Side-chain changes in a nanobody directed at a TfoX/Sxy family protein

An arginine projects from a helix amid the largely nonpolar side chains of this site on the TfoX/Sxy family protein of Bowmanella denitrificans. All structures and binding effects described here are predicted by computation, and none is measured.

Target sequence (possibly a single domain): MTDLASLPGLGPKSARWLNESGIHSLAQLQAIGAIRAYAMVSAQRPVSLNLLYALVGALEGRRWQDVAKQDRASLIMALDGYQQLTQMAKEDDQPA

Starting nanobody: QVQLQESGGGLVQPGGSLRLSCAASGRTSPLYDMSWFRQAPGKEREFVAVALGGGDKTFYADSVQGRFTVSRDDAKNTVYLQMNSLKPEDTAVYYCAITRFGTSGWQALYWGQGTQVTVSA

Here is the predicted structure of the unmutated complex.
Amino acid sequence: MTDLASLPGLGPKSARWLNESGIHSLAQLQAIGAIRAYAMVSAQRPVSLNLLYALVGALEGRRWQDVAKQDRASLIMALDGYQQLTQMAKEDDQPA
Amino acid sequence: QVQLQESGGGLVQPGGSLRLSCAASGRTSPLYDMSWFRQAPGKEREFVAVALGGGDKTFYADSVQGRFTVSRDDAKNTVYLQMNSLKPEDTAVYYCAITRFGTSGWQALYWGQGTQVTVSA
Repeated sequence: MTDLASLPGLGPKSARWLNESGIHSLAQLQAIGAIRAYAMVSAQRPVSLNLLYALVGALEGRRWQDVAKQDRASLIMALDGYQQLTQMAKEDDQPA
Repeated sequence: QVQLQESGGGLVQPGGSLRLSCAASGRTSPLYDMSWFRQAPGKEREFVAVALGGGDKTFYADSVQGRFTVSRDDAKNTVYLQMNSLKPEDTAVYYCAITRFGTSGWQALYWGQGTQVTVSA
């Protein structure tokens, strides 16, 4: 729990949460992506959307405050879409 | 950082079966999502299937649902695509990819070179 804590917007606490989910390096975070990394952490404990913004910022070289201002709506839509895909609940609500 | 090598493509008759393999090397992880895409002549590359990392979840394009099965062997860093009941419309170059989910859907980070699958009498 070292390289991740040094990324802008992340610290020892968020790095520990990522490590507990199996994410130990920037390369892994890049390949997993911010949406899924956030979903993995939030499944283990309550976290705010600020973590999502910080993860995007760390991967894109942006301040998390700018990510929150510029990308919030699209990130929320992507997170909702990801969670729906991984739960696979849609066909039970509709007649075929 | 990650290299992908597909194998198992070839010529097969309609109704036949074929199994593709894709070995990942370099800085791999069982947490990475591994996907298959395909590109037929004159068409855009399209999603086929994904095996999510860290679990058993898989997703398929509607056109292959029920005929294709994606699976993975994390000990070998390998993803497979079992293709059954093949049709001429399945003819394409098949690409392995490591993908992530983002604001524009699935995004490929690393691509293999592709393997040709041809379904014809």

Numbering runs sequentially along each chain, without an antibody scheme. The arginine, target R36, initially forms a salt bridge with binder D33 and hydrogen bonds with the backbones of binder L31 and G53. Binder Y32 and R100 lie along the target stretch from Q28 to G33, while binder F59, F101 and T103 rest on the helical surface from S74 to M88. Each candidate carries changes to the nanobody and is compared with the parent sequence, the best design up to that point.

1. P30S/R100E/T103S/Q107L has a strongly negative predicted effect. In the parent sequence, R100 of CDR3 hydrogen-bonds to the backbone of target Q30 and lies against G33, and T103 touches target S74, L75 and A78. Binder P30 and Q107 have no lasting contact. The candidate cannot be placed reliably on the target, perhaps because glutamate cannot donate arginine's hydrogen bond and serine lacks threonine's methyl group.

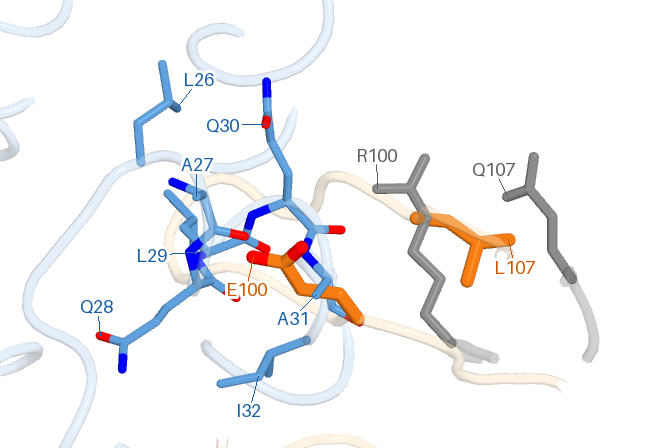
R100E and Q107L near target Q30, A31 and I32, with old side chains in gray, new ones in orange and target residues in blue. These views use one predicted model apiece and draw its polar contacts as dashes; the text goes by what most predictions agree on, which may be fewer bonds.

2. With G53L/T58I/R100Q, predicted affinity decreases sharply. No dependable binding geometry emerges. Glutamine can donate a hydrogen bond but is shorter than arginine and may not reach the backbone of target Q30. Leucine also adds bulk where the CDR2 backbone meets target R36, whereas binder T58 has no steady contact to lose. These effects cannot be separated.

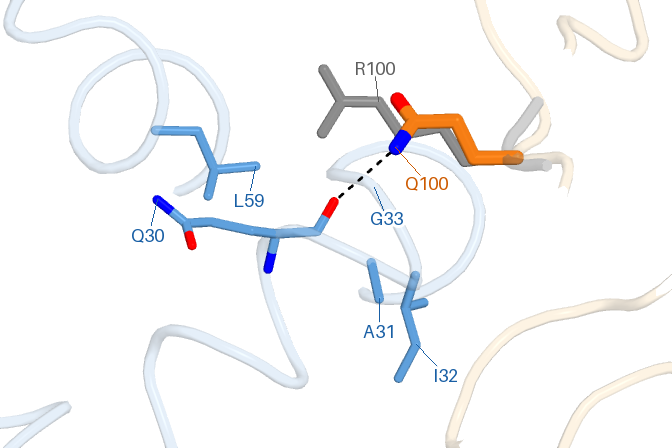
R100Q beside target Q30, A31 and G33.

3. G102T is a better predicted binder and becomes the parent sequence. Like the glycine, the threonine only grazes target I35 and A78, although binder F59 gains contact with target A89. The local contacts do not explain the gain. A β-branched residue may restrict CDR3 between F101 and T103, both of which lie against the target.

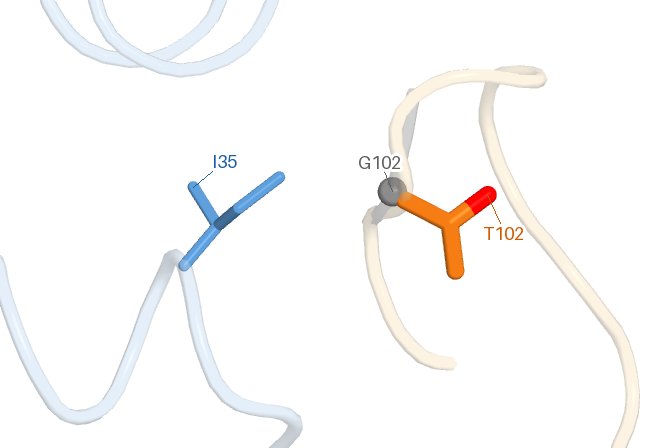
G102T near target I35.

4. For L52E/G54E/D56Y, the predicted effect is negative, and the parent sequence stays. In CDR2, L52 only brushes target Y82 and T86, whereas E52 lies against R36 and Y82 and hydrogen-bonds to the latter. Binder position 54 remains marginal to target R36, and 56 stays free. Binder D33 adds packing with target R36, but binder Y32 loses target I32. The cost of partly burying a carboxylate may outweigh the new contacts.

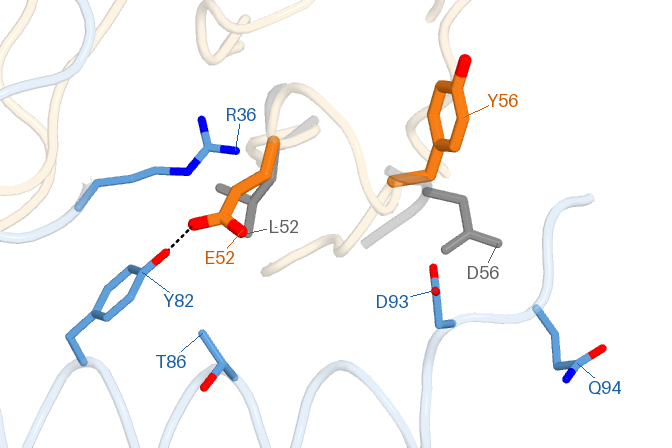
L52E and D56Y with target R36, Y82, T86 and D93.

5. Y32F/K57G/R100Y is a far poorer predicted binder. In the parent sequence, Y32 of CDR1 covers target Q28, A31 and I32, and K57 of CDR2 rests on target A89. The candidate removes the tyrosine hydroxyl, the lysine side chain and the arginine that bonds to target Q30. Its position on the target is uncertain, so no single loss can be held responsible.

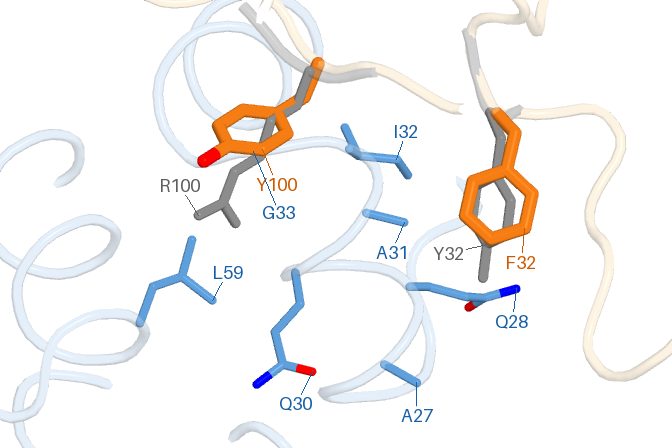
Y32F and R100Y among target Q28, Q30, A31, I32 and G33.

6. Predicted affinity falls steeply with Y32H/D33Y/G54Y/D56L. The complex is poorly defined. Tyrosine at binder position 33 cannot form the salt bridge with target R36, and histidine offers a smaller, more polar ring to target A31 and I32; either could plausibly matter. Binder G54 and D56 make little or no contact in the parent sequence.

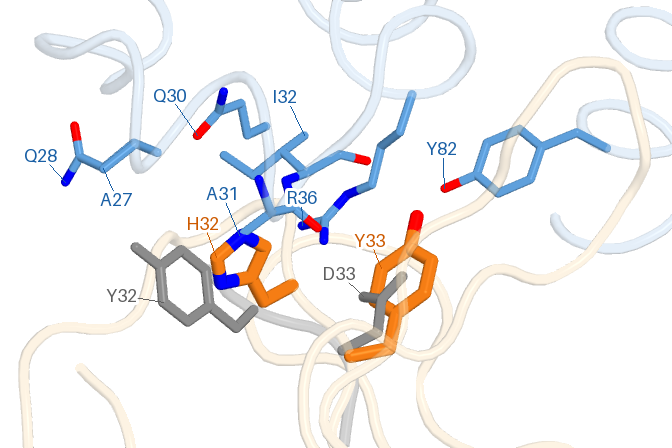
Y32H and D33Y near target Q28, A31, I32 and R36.

7. D33N/D56R/L109N likewise has a large negative predicted effect, and no credible arrangement is obtained. Asparagine keeps the shape of binder D33 but lacks the charge that pairs with target R36. At binder position 109, it puts a polar amide where leucine meets the methyl group of target A31. Both seem likelier causes than D56R, which replaces a residue without steady contact.

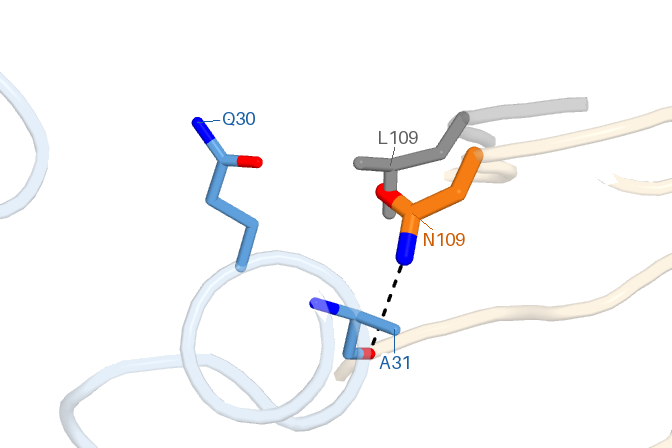
L109N beside target Q30 and A31.

8. Predicted affinity increases with T58W/F59L/T99A, and these changes are carried forward. Binder T58 has no regular partner, while W58 lightly reaches target A89, D92 and D93. L59 keeps the phenylalanine's contacts with target L85 and A89 but gives up T86, so an aliphatic side chain appears adequate there. A99, like the threonine, skims target A31, and binder D33 gains packing with target R36. The source of the improvement is unresolved.

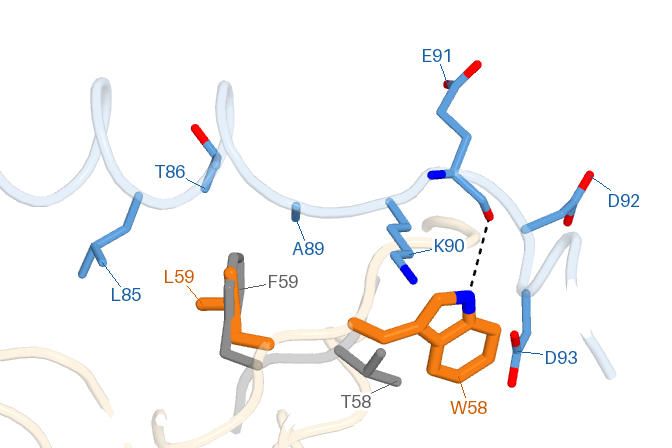
T58W and F59L along target L85, T86, A89, D92 and D93.

9. G53D/D56R/K57R/L109V has a positive predicted effect and becomes the parent sequence. Binder K57 by now only grazes target T86, A89 and K90, whereas R57 settles against A89 and K90, perhaps helped by its greater reach. D53 gives up the backbone hydrogen bond to target R36 and sits loosely near R36, Y82, T86 and K90, where the positive charges may suit it. V109 keeps target A31 but not Q30, and R56 remains free. Binder D33 loses its extra packing while keeping its salt bridge, and L59 loses target A89. The parent's CDR2 backbone bond is thus dispensable here, though no individual change can be credited.

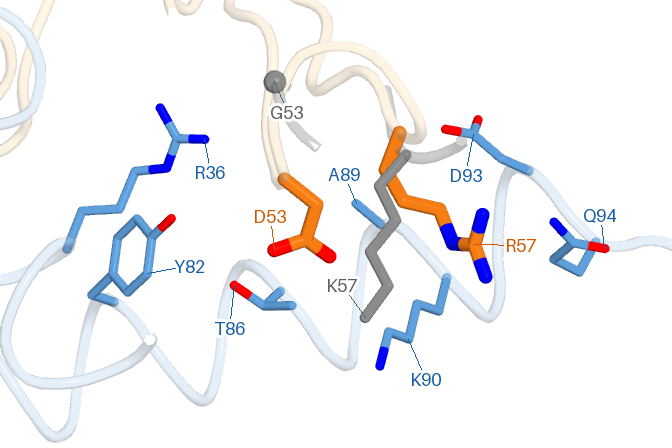
G53D and K57R with target R36, Y82, T86, A89 and K90.

10. The predicted effect of D33N/R57F/F101A is strongly negative. The candidate has no well-supported placement. It again removes the charge facing target R36 and replaces the arginine lying on target A89 and K90 with a rigid ring. Alanine at binder position 101 is also probably too small to fill the hydrophobic patch formed by target I35, A78 and Y82.

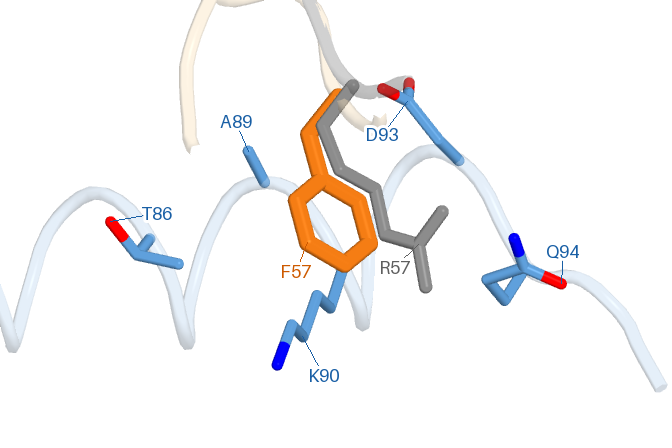
R57F near target T86, A89, K90 and D93.

11. L31A/Y32V/F101V gives a much poorer predicted binder. In the parent sequence, L31 of CDR1 nestles against target G22, I32 and M40, with Y32 alongside and F101 on the patch around target I35. All the replacements are nonpolar but smaller, and the binding mode becomes uncertain. Lost hydrophobic volume is a reasonable explanation.

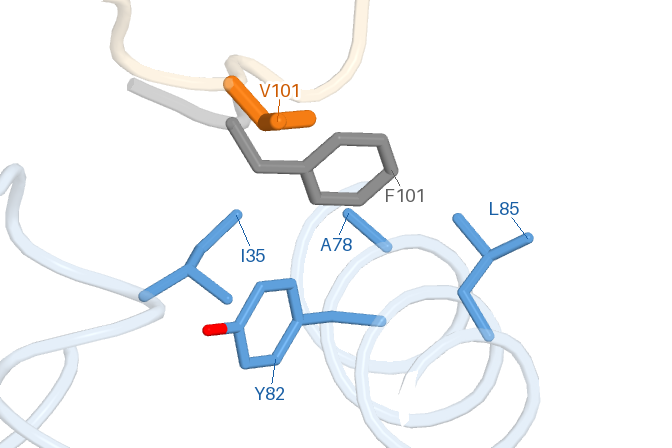
F101V facing target I35, A78, Y82 and L85.

12. F101L leaves predicted affinity essentially unchanged, and the parent sequence is retained. Leucine preserves the contacts with target I35 and Y82, though not that with A78. Because this change is made alone, it indicates that an aromatic ring is unnecessary at binder position 101 and that a sizeable aliphatic side chain can serve.

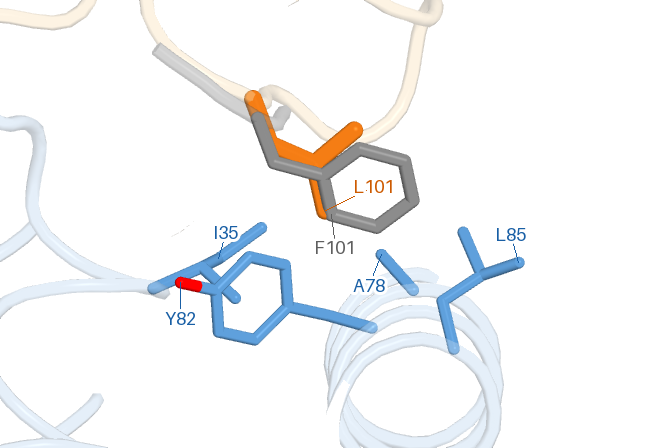
F101L facing target I35, A78, Y82 and L85.

13. With Y32R/R57K/A99P, predicted affinity decreases greatly, and the nanobody's placement is unreliable. R32 brings a charge to the surface of target A31 and I32, close to the like-charged target R36. Proline may distort the base of CDR3, where A99 only skirts target A31. Lysine at binder position 57 occurs in earlier parent sequences and seems the least likely cause.

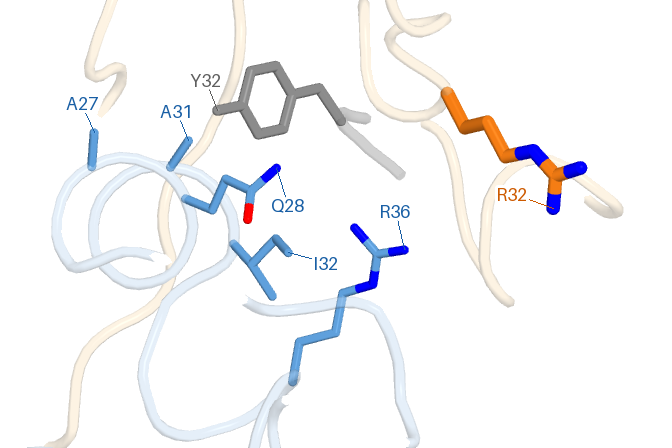
Y32R near target Q28, A31, I32 and R36.

14. Y32N/L52P/R57Q is a far poorer predicted binder, with no convincing model of the complex. Asparagine offers little nonpolar surface to target A31 and I32. Proline removes the leucine that now rests on target L85 and may reshape CDR2, while glutamine shortens the side chain reaching target A89 and K90. Any of these could contribute.

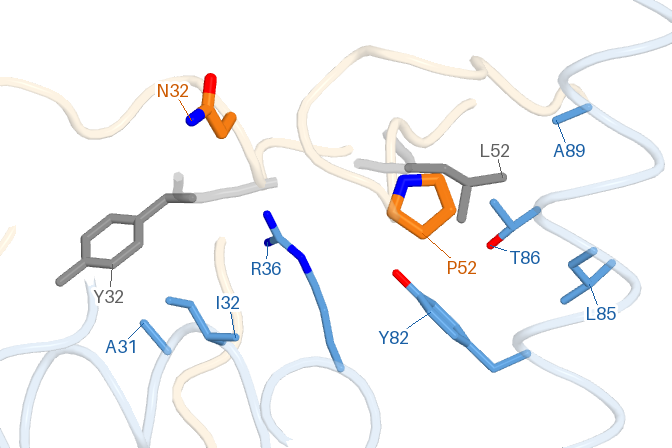
Y32N and L52P with target A31, I32, R36, Y82 and L85.

15. Predicted affinity drops heavily for Y32S/R57G/R100E/T103S. How it would sit on the target is unclear. The candidate repeats the R100E/T103S pair of candidate 1, facing target Q30 and the helix around L75, and also strips away the tyrosine on target I32 and the arginine on target A89. The loss is probably spread across the interface.

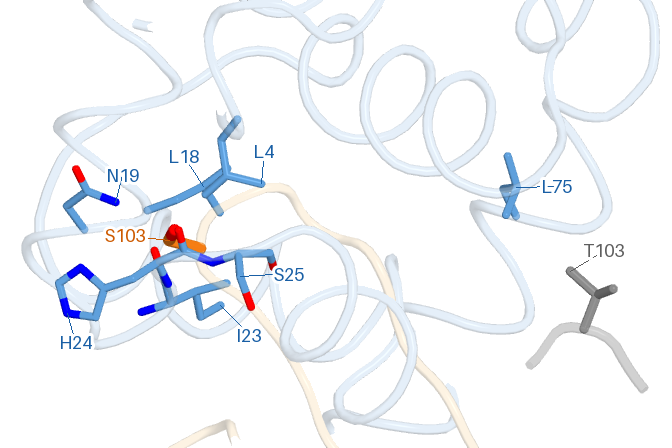
T103S with target L4, L18, I23 and L75.

16. Y32S/W58T/F101Y/T102G has a large negative predicted effect. The nanobody shifts on the target. S32 loses target Q28 and I32 and keeps only a slight touch on A31. Y101 leaves target I35, lying instead on A78, G81, Y82 and L85. The reversions at binder positions 58 and 102 leave their light contacts as they were. Lost CDR1 packing may be responsible, but the candidate also undoes G102T, which is favorable on its own in candidate 3.

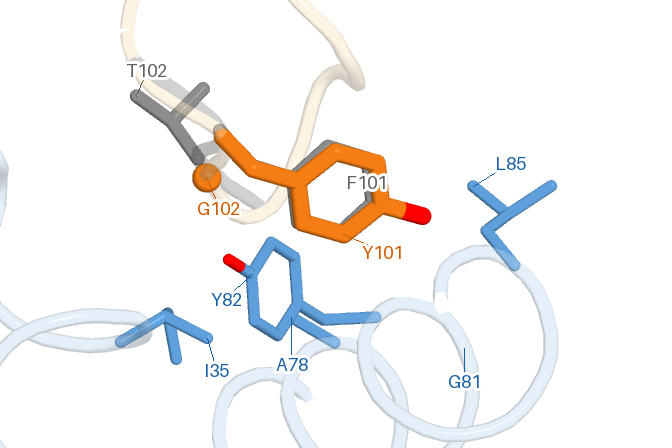
F101Y and T102G near target I35, A78, G81, Y82 and L85.

The best design overall is candidate 9, which carries G53D/D56R/K57R/T58W/F59L/T99A/G102T/L109V. It is a far better predicted binder than the starting nanobody, and its interface is modelled with confidence.

Final nanobody: QVQLQESGGGLVQPGGSLRLSCAASGRTSPLYDMSWFRQAPGKEREFVAVALDGGRRWLYADSVQGRFTVSRDDAKNTVYLQMNSLKPEDTAVYYCAIARFTTSGWQAVYWGQGTQVTVSA

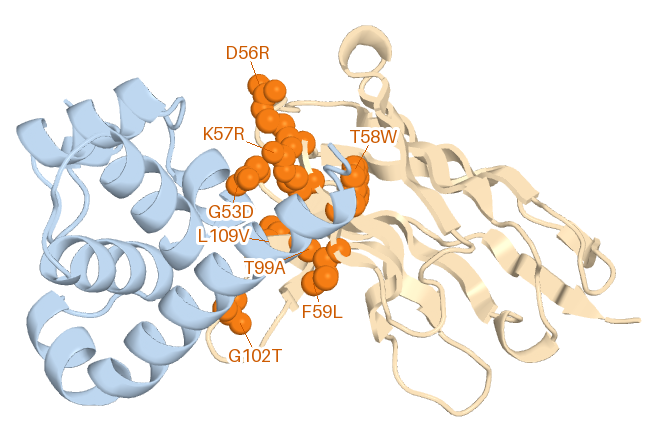
The final complex, with the target in pale blue, the binder in pale orange and side chains that differ from the start as orange spheres.

For this target, the predictions favor keeping the CDR1 core: L31 against target G22, I32 and M40, tyrosine at 32 over target Q28, A31 and I32, and acidic D33 paired with target R36. In CDR3 they favor R100 bonded to the backbone of target Q30, phenylalanine or leucine at 101 against target I35 and Y82, threonine at 102, and T103 beside target S74, L75 and A78. Around this core, the best design sets leucines 52 and 59 on target L85, R57 on target A89 and K90, and a nonpolar residue at 109 on target A31.

The predictions disfavor replacing binder Y32, D33 or R100, shrinking the hydrophobic side chains to alanine or valine at 31 or 101, and placing proline at 52 or 99. These cautions all come from combined changes; only G102T and F101L are examined alone.